A tryptophan sits in a loop of Immunity protein 70, from Pseudomonadota, with a proline beside it and a tyrosine and a valine nearby. This protein is our target, and that patch is where we find a helical minibinder of 67 residues. All the structures and binding effects here are model predictions, so experiments might tell a different story.

Here is the target: MAVGLTVGSITNELGAPSFVHSFFSTISAHCEPDGWGSQFPHLMNELYQGRLPHGNALLALGELRLAKATLSKLPPSAVVWDIENREVRPPWGNNIASHITSLGNYFVTSSGRDVFDVLERALAASAEERRDAVLQ

And here is the starting binder: MSELEEFYEFVKKEKKEDVSGTYLIQLKELISKAKDLDDLVKLVEKNWGKEGKEEFIIYLEDFLKKR

Modelled complex:
Amino acid sequence: MAVGLTVGSITNELGAPSFVHSFFSTISAHCEPDGWGSQFPHLMNELYQGRLPHGNALLALGELRLAKATLSKLPPSAVVWDIENREVRPPWGNNIASHITSLGNYFVTSSGRDVFDVLERALAASAEERRDAVLQ
Amino acid sequence: MSELEEFYEFVKKEKKEDVSGTYLIQLKELISKAKDLDDLVKLVEKNWGKEGKEEFIIYLEDFLKKR
């Protein structure tokens, strides 16, 4: 079952659970030296855990933008597919398509949308509409 | 539409819940280099290794079964 991000009446499909986990794993591995949620608690301990209160949406958006900035400086080979099982690799290993140039453009939904863009738009909408963001 | 393109569309539409857009991008790149499905199998093993080929073969078998 694909994971979706819902704000109000709009749901954006992100992808398989393992793929969504890889997105958050990669962020935590590179941005959170003190452990999961230590730097980005609204992303890691609220949104990823299933529900982000809309009152925290702008804080999560700020966290997301910092994560994107960090990941955009890293090569695709630095992906951490599962932070709890570091030996797990994506199906393509390190052999990634040439137009994926960093971890900033690595994560694409099954409908072809940039995961960072989908999340940024959803978090902005959550704050503006005062509706929690639900990841399930 | 070629058989390669039909396979790509099959994965995109019928395996949407099992794959990511990143997977589809990777698959499409190999398809652009392949002559036919037999050649694609070889390219997948060469570029993704035996482990990466395992998931691909499941999708290919499902595609061929429905034809």

The binder's second helix begins with Gly21 and Thr22, which hydrogen-bond to the target's backbone around Val108. Binder residues Thr22, Tyr23, Gln26 and Trp48 gather around that target tryptophan, Trp92. We compare each design with the best one so far, which we call the parent sequence. Substitutions are always in the binder.

We begin with Lys16 to Arg and Ser32 to Asp. Lys16, in a loop, just grazes the target's Glu13 and Ser110, while Ser32, in the second helix, makes no lasting contact. One would expect this variant to bind about as tightly as the parent sequence. Arg16 forms a salt bridge with target Glu13, but perhaps competition from water leaves little net gain. We keep neither substitution.

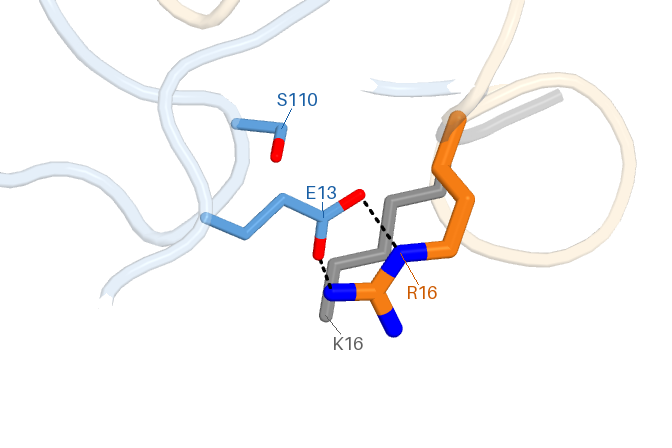
Lys16 to Arg, with the old side chain in gray, the new one in orange, and target residues Glu13 and Ser110 in blue. Here and below, any dashes link polar atoms that lie close in one sampled model; the text follows the consensus of the predictions, so the two can differ.

Next come Thr22 to Ile and Trp48 to Tyr. Thr22 rests against the target's Trp92 and Tyr106 and hydrogen-bonds to the backbone of Tyr106 and Val108. Trp48, in the third helix, lies against target Pro91 and Trp92. Against the parent sequence, this variant loses heavily on predicted affinity. It has no reliable bound position for us to inspect. Isoleucine lacks threonine's hydroxyl, and tyrosine has a smaller ring system than tryptophan, so either could be responsible.

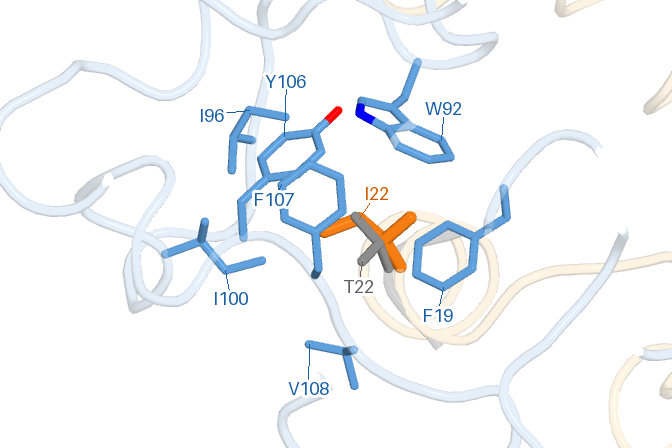
Thr22 to Ile, among target residues including Trp92, Tyr106 and Val108.

Now take Gln26 to Asn, in the second helix. The glutamine touches the target's Trp92, Ile96 and Ala97, and hydrogen-bonds to the backbone of Asn95 and Ala97. What this substitution produces is tighter predicted binding. Asn26 keeps the packing against Trp92 and Ile96 and the bond to Ala97. Elsewhere, binder Glu29 gains a hydrogen bond to the backbone of target Ser98, and binder Asn47 loses its side-chain bond to target Asn95. The shorter amide may fit this loop with less flexibility to give up. We carry Asn26 forward.

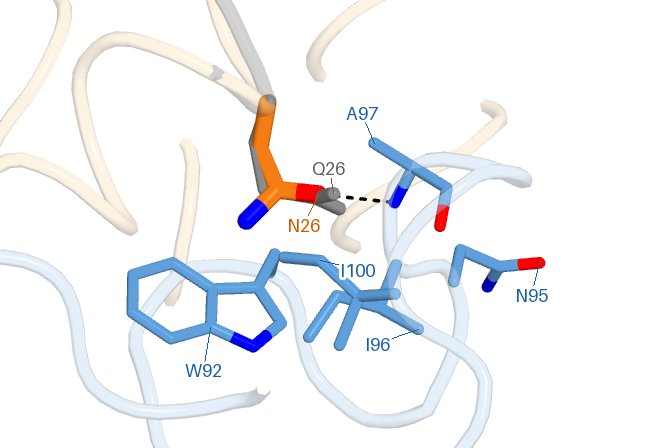
Gln26 to Asn, beside target Trp92, Asn95, Ile96 and Ala97.

To that we add Glu29 to Val and Ile57 to Met. Glu29 touches target Ala97 and makes the bond to Ser98 we just met; Ile57, in the fourth helix, has no regular partner on the target. One would expect this variant to bind more tightly than the parent sequence. Val29 keeps only the contact with Ala97, while binder Asn47 trades its backbone hydrogen bond to target Asn95 for a side-chain bond and packing. A nonpolar neighbor may suit the alanine, but we cannot separate that from an indirect effect of Met57. Both substitutions stay.

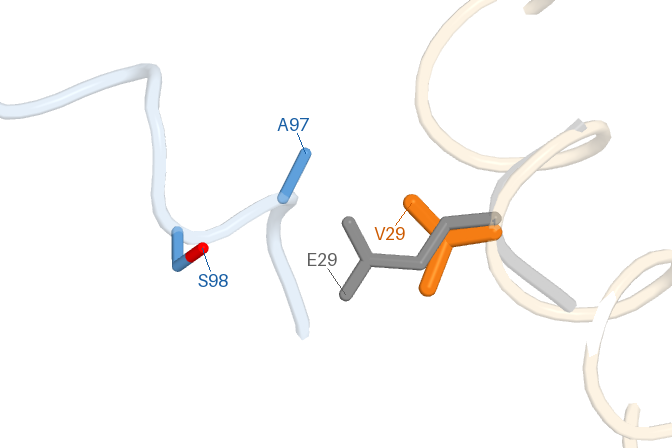
Glu29 to Val, with target Ala97 and Ser98.

Consider Gly21 to Met with Thr22 to Lys. Gly21 bonds, backbone to backbone, with the target's Val108 and Thr109, right beside the threonine's hydrogen bonds. Against the parent sequence, this variant is predicted to lose a great deal of affinity. No dependable complex emerges. Where backbones approach so closely, there is probably little room for a long side chain at either position.

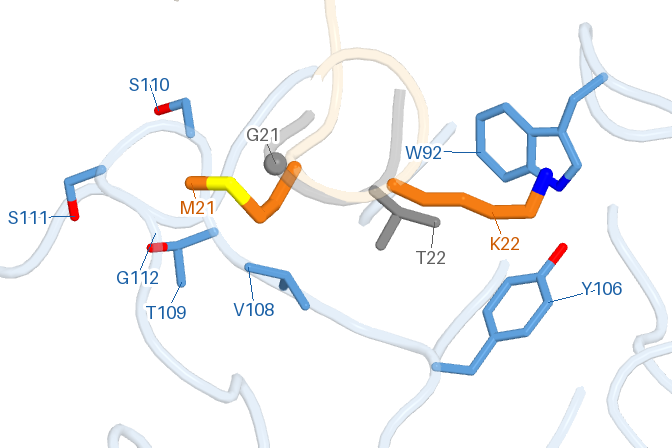
Gly21 to Met and Thr22 to Lys, overlaid on the parent's pose near target Trp92, Tyr106, Val108 and Thr109.

In the fourth helix, Glu55 to Asp shortens a side chain that leans on target Pro91. What this produces, in the prediction, is essentially unaltered binding. Asp55 no longer holds any contact with the target, which suggests that the glutamate's touch is worth little. The parent sequence stands.

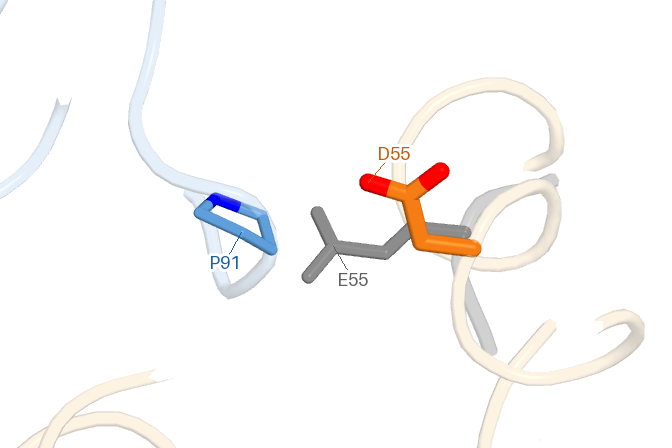
Glu55 to Asp, with target Pro91.

Our next design pairs Ser20 to Phe with Trp48 to Phe. Ser20, in the loop before the second helix, sits against target Phe19, and Trp48 covers target Pro91 and Trp92. One would expect this variant to bind far more weakly than the parent sequence. Its placement on the target is uncertain. A ring at position 20 may crowd the site, a smaller ring at 48 may cover too little, or both.

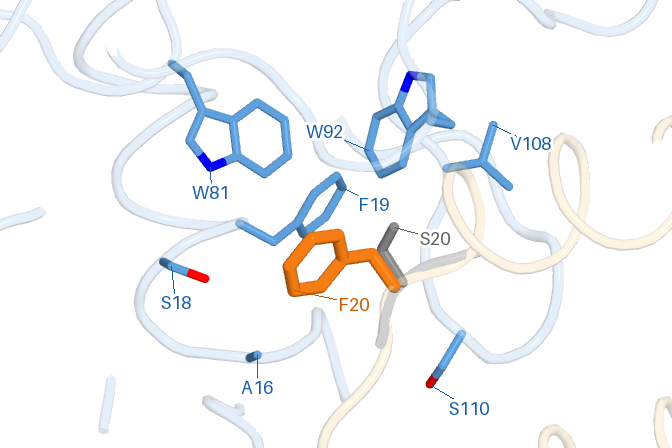
Ser20 to Phe, with target residues including Ala16, Phe19 and Trp81.

We return to position 26 with Asn26 to Phe. The asparagine nestles against target Trp92 and Ile96 and bonds to the backbone of Ala97. Against the parent sequence, this variant loses by a wide margin on computed affinity. It finds no convincing way to dock. Glutamine and asparagine both offer an amide to the target's backbone, whereas phenylalanine cannot make that bond and is probably too bulky as well.

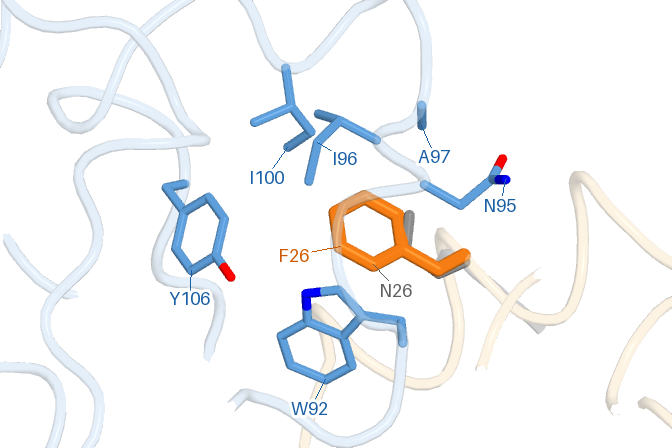
Asn26 to Phe, among target residues including Trp92, Ile96 and Ala97.

What about Trp48 to Leu, on its own? Again we replace the ring that lies against target Pro91 and Trp92. What this produces is much weaker predicted binding. Leu48 still reaches Trp92 but lets go of Pro91. Binder Asn47 loses its hold on target Asn95, and binder Val19 its backbone bond to target Ala16. New contacts from binder Val29 and Leu30 to target Ile96 do not make up the difference. The broad tryptophan ring seems to help seat the whole binder.

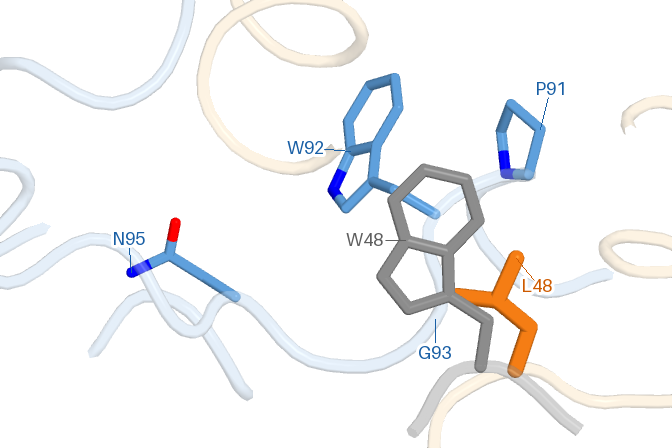
Trp48 to Leu, facing target Pro91, Trp92, Gly93 and Asn95.

Then comes Thr22 to Asp, at the residue that fits against target Trp92 and Tyr106 and bonds to the backbone of Tyr106 and Val108. Compared with the parent sequence, one would expect far weaker binding. There is no trustworthy bound structure, but chemistry offers a likely reason. A charged aspartate cannot donate a hydrogen bond as a hydroxyl does, and it is costly to bury among aromatic rings.

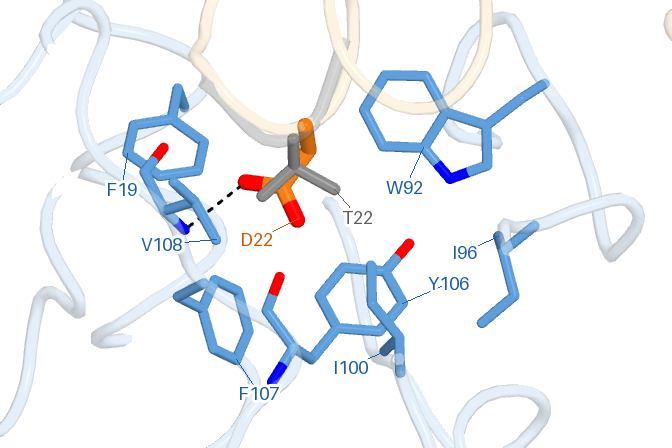
Thr22 to Asp, with target residues including Trp92, Tyr106 and Val108.

Another design combines Thr22 to Tyr with Gly52 to Trp. Thr22 has the contacts we just described, and Gly52, in the fourth helix, only brushes target Pro91. Against the parent sequence, this variant falls far behind on modelled affinity. It cannot be placed on the target with any assurance. Both substitutions add a lot of bulk, and either might keep the surfaces apart.

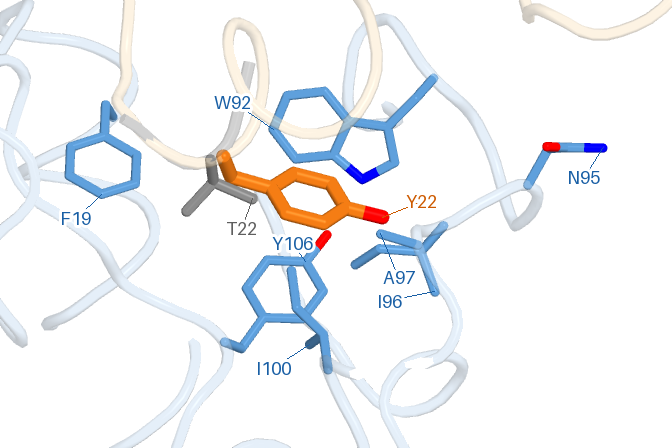
Thr22 to Tyr, overlaid on the parent's pose near target Trp92, Ile96 and Tyr106.

Over in the binder's loop we have Asp18 to Leu and Val19 to Met. Asp18 scarcely meets target Ala16, while Val19 makes a backbone-to-backbone hydrogen bond with it. What the pair produces is about the same predicted binding. Leu18 remains at the fringe and Met19 keeps the bond, presumably because a backbone interaction here asks little of the side chain. Neither substitution is retained.

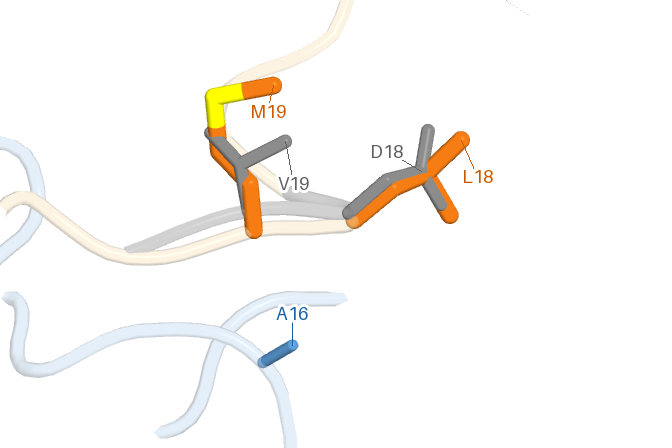
Asp18 to Leu and Val19 to Met, beside target Ala16.

Now Ser32 to Asp returns, together with Asn47 to Tyr. Ser32 has no stable contact with the target; Asn47, in the third helix, touches target Asn95 and hydrogen-bonds to it. One would expect this variant to bind more tightly than the parent sequence. Tyr47 lies against Asn95 without the hydrogen bond, and Asp32 stays out of the interface. A flat ring covering the amide is a plausible explanation, although this design does not isolate it. Both substitutions join the parent sequence.

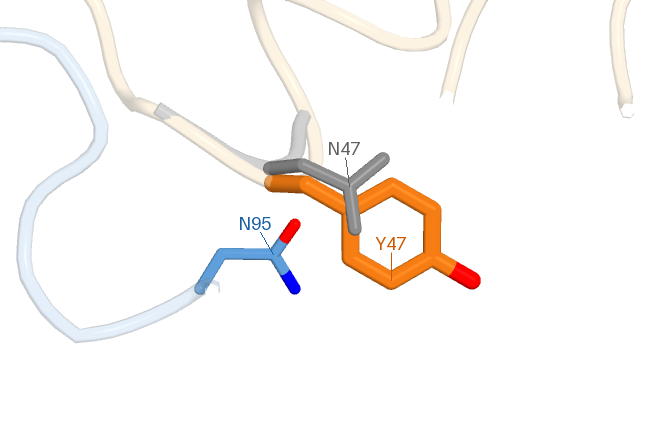
Asn47 to Tyr, next to target Asn95.

From there we make Lys16 to Arg and Tyr47 to Asn. In this parent, Lys16 rests on target Ser110 and Tyr47 on target Asn95. Against the parent sequence, the variant loses on predicted affinity. Arg16 again forms its salt bridge with target Glu13, and Asn47 touches Asn95 and bonds to it through the binder's backbone. Since the earlier design containing Arg16 makes little difference, the missing tyrosine is the likelier cause, though the pairing leaves some doubt. We keep Lys16 and Tyr47.

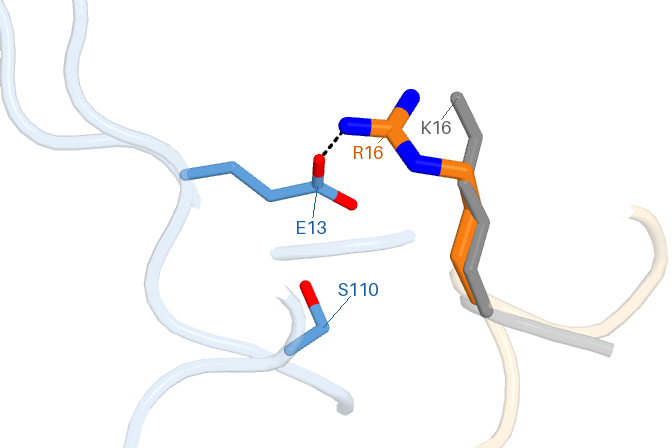
Lys16 to Arg, with target Glu13 and Ser110.

Take Ser20 to Trp with Thr22 to Val. Ser20 contacts target Phe19, and Thr22 touches target Trp92 and Tyr106 while bonding to the nearby backbone. What these substitutions produce is far weaker computed binding. No clear binding arrangement appears. Valine has threonine's shape without its hydroxyl, so it is tempting to blame lost hydrogen bonds, but crowding by Trp20 could explain the result too.

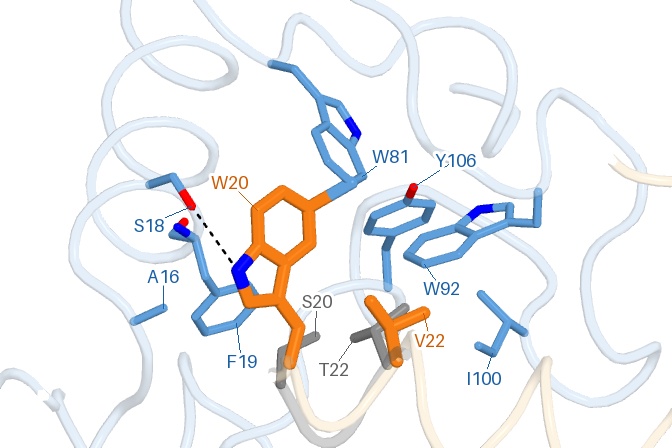
Ser20 to Trp and Thr22 to Val, among target residues including Phe19, Trp92 and Tyr106.

We turn to Gly52 to Val, where the glycine lies just within reach of target Pro91. One would expect this variant to bind much more weakly than the parent sequence. Val52 does settle against Pro91, and binder Tyr47 gains a backbone hydrogen bond to target Asn95, so the contacts do not explain the loss. Possibly the branched side chain strains the binder's own helices. Gly52 stays.

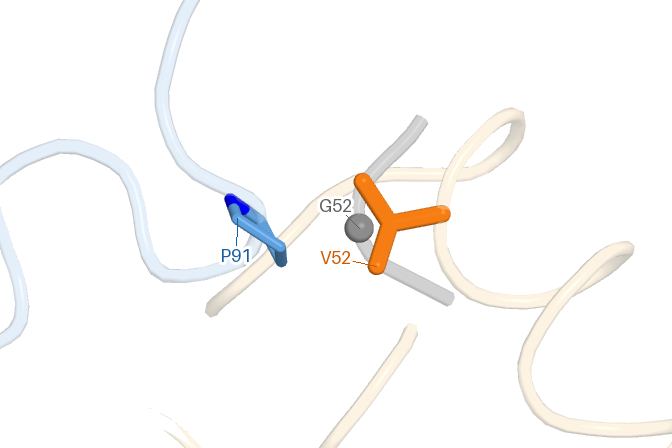
Gly52 to Val, near target Pro91.

The best design overall therefore carries Gln26 to Asn, Glu29 to Val, Ser32 to Asp, Asn47 to Tyr and Ile57 to Met, and it is predicted to bind far more tightly than the starting binder.

Here is its sequence: MSELEEFYEFVKKEKKEDVSGTYLINLKVLIDKAKDLDDLVKLVEKYWGKEGKEEFMIYLEDFLKKR

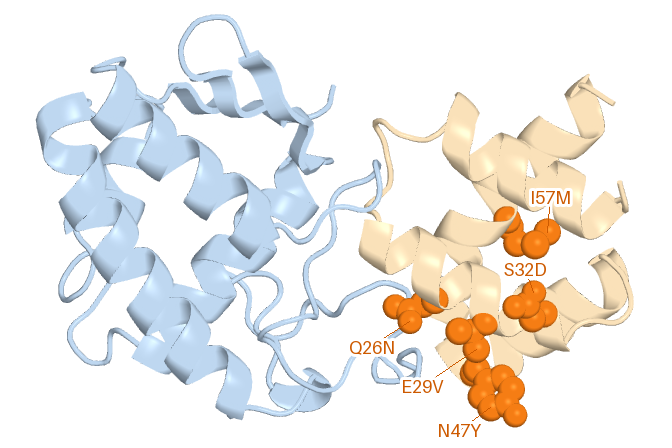
The whole final complex, with the target in pale blue, the binder in pale orange, and the side chains that differ from the start as orange spheres.

So what does this target want? The predictions favor a binder that brings the start of a helix right up to the target's backbone from Tyr106 to Thr109. Gly21 and Thr22 do that job, with a small serine before them, and every design that replaces the threonine fares far worse. The predictions also favor enclosing target Pro91 and Trp92 with aromatic rings, from binder Tyr23 and Trp48, and no design with a smaller residue at 48 holds up. Along the target's Asn95 to Ala97, they favor a short amide at binder position 26 and, less certainly because the evidence comes from paired substitutions, valine at 29 and tyrosine at 47.

The substitutions tried at binder positions 16, 18, 19 and 55 show no predicted benefit, even when they add a salt bridge. What the predictions tell us to avoid is a charge at 22, an aromatic ring at 26, a smaller side chain at 48, and added bulk at 52 and possibly at 20 and 21.